Shaping a minibinder for a Rhizobium DUF6455 family protein

A phenylalanine projects from the first helix of the target, a DUF6455 family protein from Rhizobium, and a 94-residue minibinder started out with side chains gathered around its ring. All structures and effects described here came from computational prediction and assessment of the interface, not from measurement.

Target sequence: MSILNYFIRVNEHAMLLEAMTAKLGLTAHLEELPDHRNVMKRAGQRCLACSRPHDCADWLEDNDEPEQAPRFCRNRDLFARMRDQMLADQAAQNSL

Starting binder: RDLFEEFKEFLYDKFMRLRMFLSRSEWRKFEPRIEAAMEAAEKAIEAAEDDGGDDDDDRRRFFKKPKAKLDKLFDEIYDEAERERERERRRRRR

Here is the predicted structure of the unmutated complex.
Amino acid sequence: MSILNYFIRVNEHAMLLEAMTAKLGLTAHLEELPDHRNVMKRAGQRCLACSRPHDCADWLEDNDEPEQAPRFCRNRDLFARMRDQMLADQAAQNSL
Amino acid sequence: RDLFEEFKEFLYDKFMRLRMFLSRSEWRKFEPRIEAAMEAAEKAIEAAEDDGGDDDDDRRRFFKKPKAKLDKLFDEIYDEAERERERERRRRRR
Repeated sequence: MSILNYFIRVNEHAMLLEAMTAKLGLTAHLEELPDHRNVMKRAGQRCLACSRPHDCADWLEDNDEPEQAPRFCRNRDLFARMRDQMLADQAAQNSL
Repeated sequence: RDLFEEFKEFLYDKFMRLRMFLSRSEWRKFEPRIEAAMEAAEKAIEAAEDDGGDDDDDRRRFFKKPKAKLDKLFDEIYDEAERERERERRRRRR
């Protein structure tokens, strides 16, 4: 297997992962996590195992302010947990 | 065991760390150098396989130099990005 082709795949999936994170409004929350680098590294591995990068790109274009990742996304549960935590943190701040 | 899989794991770790460090515009700036280095590593590994034998010690040497060159490139990119960010901060000082 080509090293260059592997790099291209990693780069493509990393771009999609970052775009999905941003689309769901999770970028700032992720950067606040103490282990965010490991979280994203593991998420990237799940994304590399995904066989649907073109469907992911299409979904990102078709959805402006989604609350959930698409059902085919292997990081769907991760994103749901992150969003729940972000909303809980915001609610706690507001109640002070 | 599978030395090529070990090399891919090395690449994956280095790429993800660098990509999370760089902004999108910085990544676009450095991406051509990274791609050229990937192609150079591929050629170096292929050339070493032609010269080396089949044993595991020879196969491990195929990846040693490409790994070292890639480590050096990544370190240079980190340093260049940090220096550019520092120059921007100085230009924007009040």

That phenylalanine, target F7, was met by F15 from the binder's first helix and W27, I34, E35 and M38 from its second. Binder Y12 reached across to target K41, G44, Q45 and L48, while binder D13 and R19 formed salt bridges with target K41 and E18, respectively. Every substitution below was in the binder, and each mutant was made from and compared with the running best, initially the starting design.

With L11->F/F15->L/M20->R/A41->V, computed binding went down sharply. Binder M20, in the first helix, had rested against target R37 and M40, whereas arginine found no stable partner, perhaps repelled by R37. Position 11 switched from target Y6 to F7, position 15 kept target F7 and V10, and position 41 still only grazed target I3. No single substitution could be blamed.

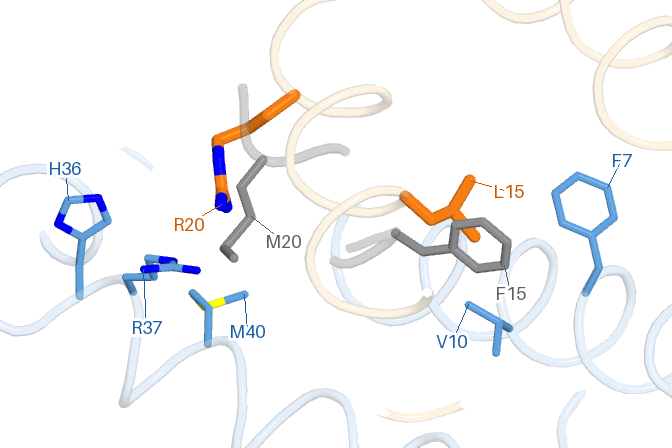
F15->L and M20->R near target F7, V10, R37 and M40, with old side chains in gray, new ones in orange and target residues in blue. These views use one predicted model apiece and draw its polar contacts as dashes; the discussion ignores those that don't recur across predictions.

F4->L/E42->I sent computed binding far down. Binder F4, in the opening loop, had touched target M1 and I3, but leucine held neither. In the second helix, isoleucine gave up the glutamate's hydrogen bond to target S2 and lay against target I3 and Y6. The whole binder shifted, suggesting a disturbed hold on the target's N-terminus.

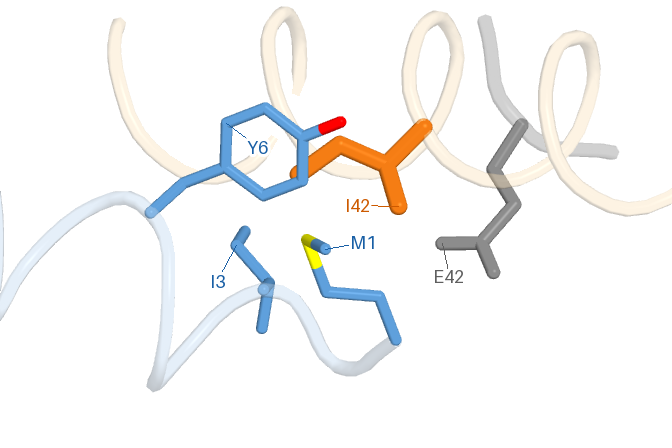
E42->I near target M1, I3 and Y6, with the old binder laid onto the new pose.

For F4->V/R19->S/E35->A/M38->W, computed binding dropped steeply. The mutant could not be placed reliably, so its contacts were unknown. Serine could not have preserved the salt bridge to target E18, and tryptophan may have crowded target I3, L4 and F7, where methionine had fitted.

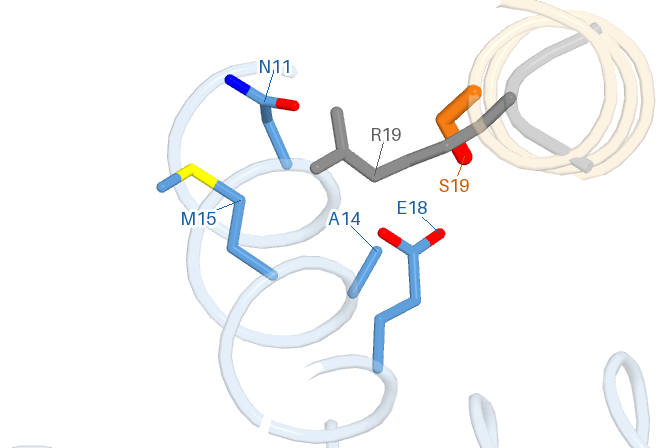
R19->S near target N11, A14 and E18, with the mutant laid onto the earlier design's pose.

E31->L made computed binding go up. The glutamate, in the binder's second helix, had hydrogen-bonded to target N11, and leucine instead leaned on target F7. Binder R19 also lost its hydrogen bond to N11, while binder K8 gained a backbone hydrogen bond with target Y6. Covering an aromatic ring with a nonpolar side chain plausibly outweighed the lost polar bonds, for which water competes. This mutant became the running best.

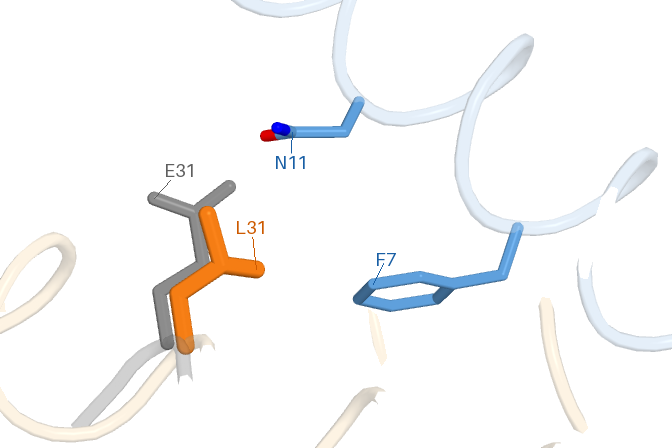
E31->L beside target F7 and N11.

After F4->R/E42->D, computed binding went up. Arginine made no lasting contact, but aspartate stayed against target S2 and I3 and hydrogen-bonded to the backbone of target I3 and L4. The first turn of a helix has unpaired backbone NH groups, which a short acidic side chain can cap. That was a likely source of the gain, although neither substitution was tested alone. Both were carried forward.

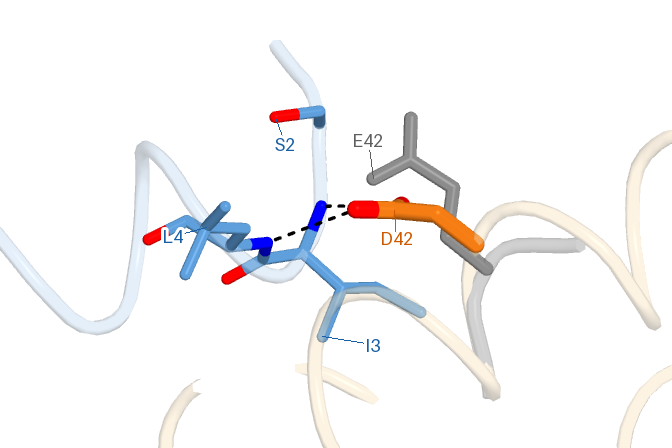
E42->D beside target S2, I3 and L4.

K8->L/S25->K lowered computed binding. Leucine, in the first helix, still touched target Y6, but the backbone hydrogen bond was gone, as was a contact between binder E39 and target L4. Position 25 had no regular partner before or after, so the visible changes pointed toward position 8 without proving it responsible.

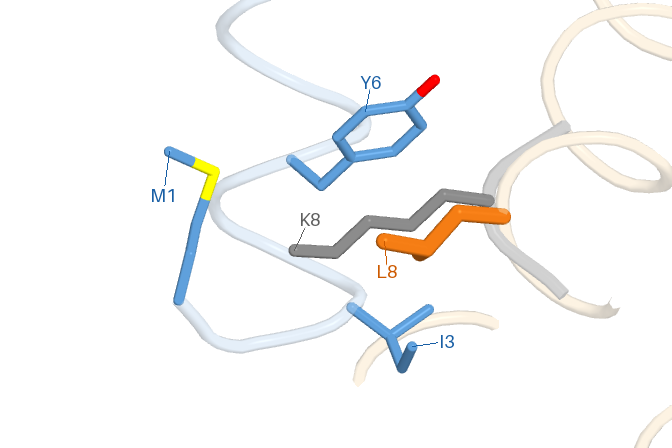
K8->L near target M1, I3 and Y6.

With K8->L/F15->T, computed binding stayed about level, and the running best was kept. Leucine again lost the backbone bond with target Y6. Threonine retained target F7 and V10 but let go of N11 and A14, while binder R4 gained a hydrogen bond to the backbone of target M1. Position 15 apparently did not require a large ring.

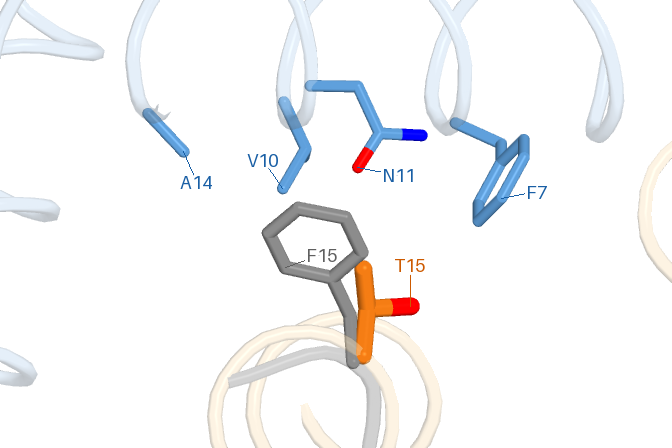
F15->T beside target F7, V10, N11 and A14.

R19->I alone brought computed binding down a long way. In the first helix, the salt bridge to target E18 was exchanged for a nonpolar contact with target A14, and binder F15, M16 and E39 also lost contacts. An alanine offers little surface to bury, probably too little to repay the loss of a charge pair.

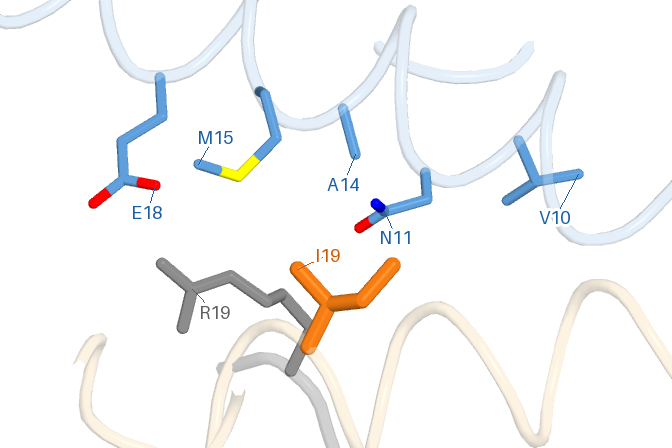
R19->I near target N11, A14 and E18.

K8->I/L11->F produced a large fall in computed binding. Isoleucine touched target I3 and Y6 but lacked the backbone hydrogen bond, and phenylalanine lost the leucine's contact with Y6 without settling elsewhere. Both mutants carrying L11->F thus fared badly, suggesting that the ring fitted poorly, though it always came with other substitutions.

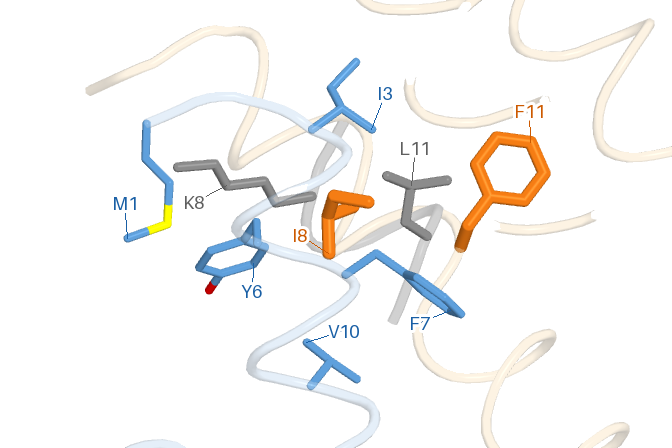
K8->I and L11->F near target I3, Y6, F7 and V10.

E35->M left computed binding essentially unchanged and was not kept. Glutamate, in the second helix, already lay against target L4 and F7, and methionine added target I8. The glutamate's carbon stem may have supplied most of the useful packing, so that the extra contact brought no clear benefit.

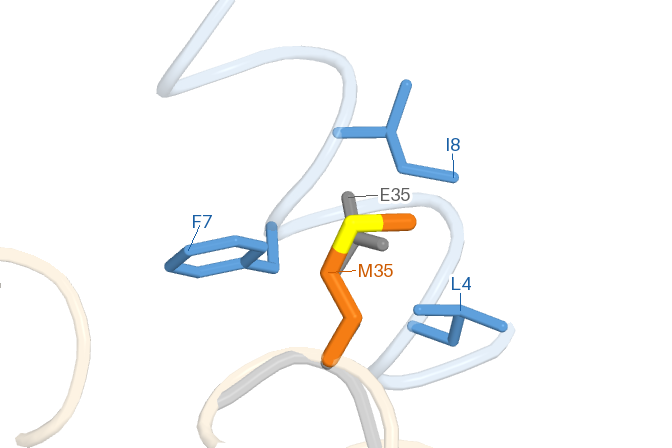
E35->M beside target L4, F7 and I8.

Under K8->S/E35->D, computed binding went down heavily, and no dependable arrangement of the complex emerged. Both substitutions shortened side chains that had touched the target, at Y6 for the lysine and at L4 and F7 for the glutamate. Aspartate keeps the charge but has less carbon to offer, so lost packing was a reasonable guess.

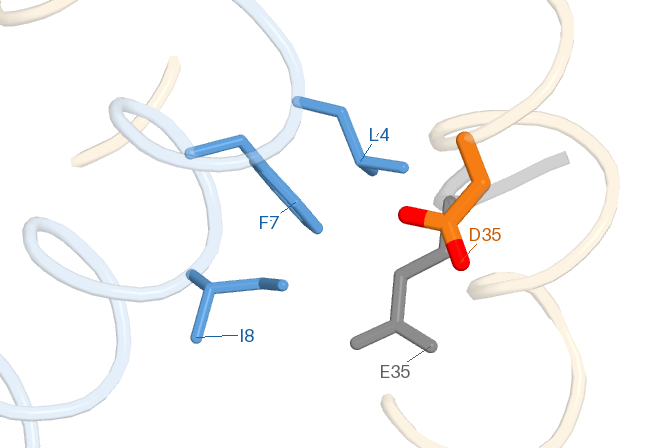
E35->D near target L4, F7 and I8.

R19->Q/L31->E/E35->D/E39->D cut computed binding severely. The binder's placement was too uncertain to read contacts from. The mutant had removed the positive partner of target E18, reversed the helpful leucine beside target F7, and shortened the side chains against target L4, and any of these could have contributed.

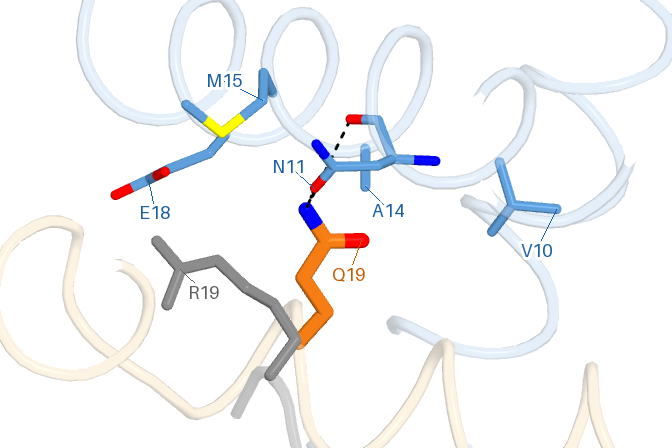
R19->Q near target N11, A14 and E18.

With M16->Y/M38->G, computed binding fell far. Binder M38 had covered target I3, L4 and F7, which glycine scarcely reached. Tyrosine at position 16 met target V10 and G44 in place of M40. Glycine probably left a hollow in the nonpolar interface and may have loosened the second helix, but the tyrosine's share could not be separated.

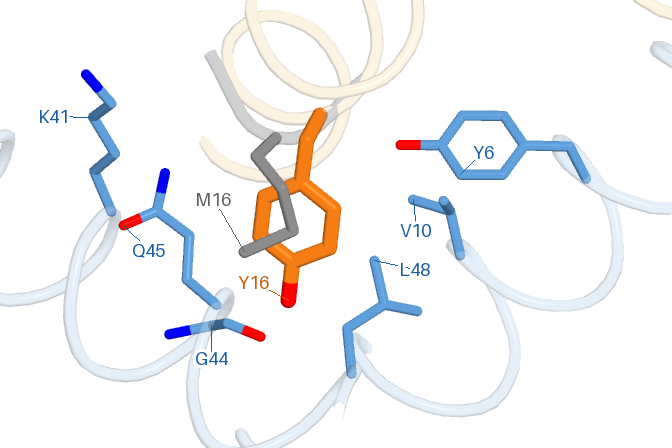
M16->Y near target V10, K41, G44 and Q45, with the old binder laid onto the new pose.

M20->D drove computed binding steeply down. Aspartate formed a salt bridge with target R37, but the methionine's packing against target R37 and M40 disappeared, and binder Y12, F15 and M16 lost contacts too. This spot seemed to reward a long nonpolar side chain more than a complementary charge.

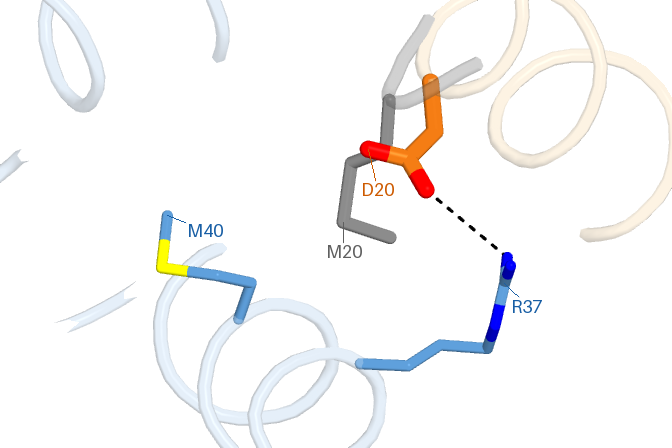
M20->D beside target R37 and M40.

For F15->M/D42->E, computed binding went down. Methionine kept target F7 and V10 but not N11 and A14, much as threonine had. The longer glutamate still bonded to the backbone of target I3 but no longer to that of L4. This fitted the idea that aspartate capped the helix better, without isolating the effect.

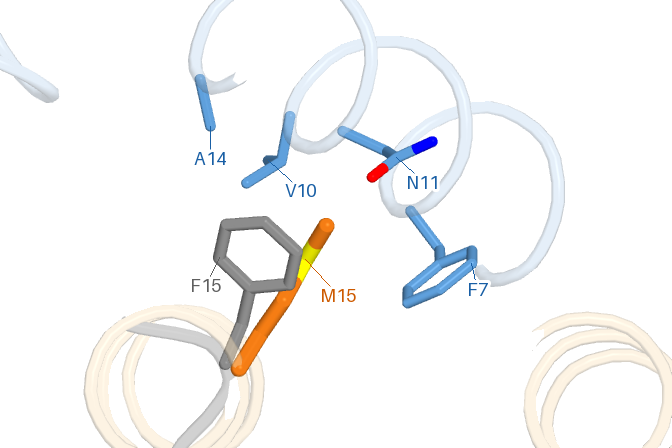
F15->M beside target F7, V10, N11 and A14.

M20->V reduced computed binding. Valine lost target R37 and M40 and merely brushed target H36. Being nonpolar was evidently insufficient without the methionine's reach, although valine cost less than aspartate had.

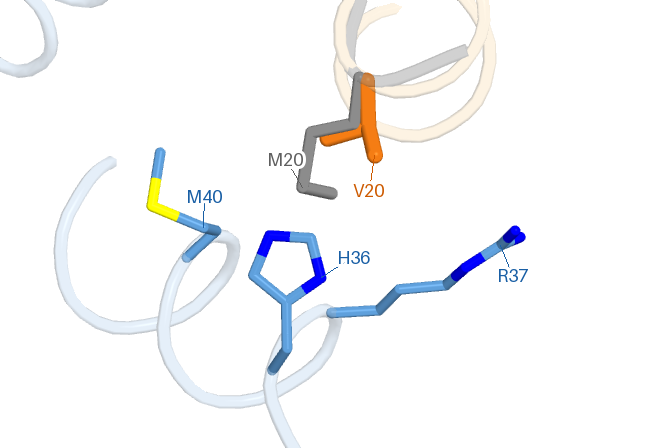
M20->V near target H36, R37 and M40.

With F7->Y/F15->T/R17->D/D79->R, computed binding went up, and all four substitutions were kept. Binder R17, in the first helix, had lacked a steady partner, whereas aspartate formed salt bridges with target R37 and K41. Threonine held target F7 and V10, the new tyrosine lost its predecessor's contact with target I3, and position 79, in the third helix, remained without a target partner. Since F15->T had earlier appeared in a neutral mutant, the charge reversal facing the basic patch was the likeliest cause, though it was not tested alone.

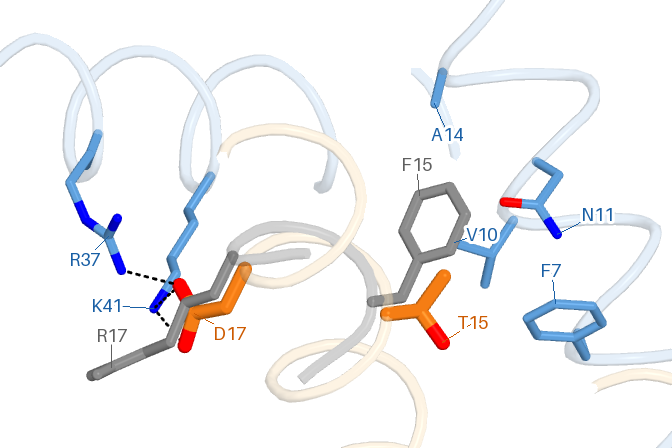
F15->T and R17->D with target F7, V10, N11, A14, R37 and K41.

That mutant was the best design overall, with a confidently predicted interface and computed binding far above that of the start. It carried F4->R/F7->Y/F15->T/R17->D/E31->L/E42->D/D79->R.

Final binder: RDLREEYKEFLYDKTMDLRMFLSRSEWRKFLPRIEAAMEAADKAIEAAEDDGGDDDDDRRRFFKKPKAKLDKLFDEIYREAERERERERRRRRR

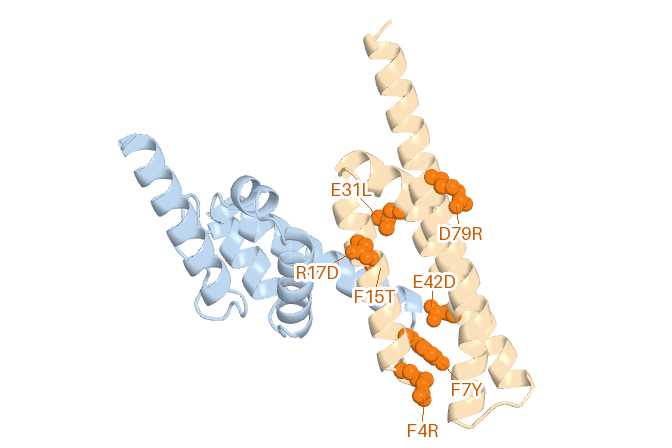
The final complex, with the target in pale blue, the binder in pale orange and side chains that differ from the start as orange spheres.

The predictions favored a binder that covered target I3, L4 and F7 with nonpolar surface, supplied by binder W27, L31, I34 and M38 and a long side chain, glutamate or methionine, at position 35. Binder K8 and L11 lay against target Y6, and threonine sufficed at position 15. Binder Y12 spanned the site from target V10 to L48, although it, like W27 and I34, was never varied. At position 20, methionine served target R37 and M40 better than any replacement tried.

Around that core, the predictions favored well-placed charges: binder R19 opposite target E18, aspartates at positions 13 and 17 facing the basic patch of target R37 and K41, and aspartate at position 42 against the start of the target's first helix. Among these, only R19 was tested by itself. The changes to avoid were removing that arginine, putting a short or charged residue at position 20 and, on the weaker evidence of combined substitutions, placing phenylalanine at 11, shortening 35, or replacing M38 with glycine or tryptophan.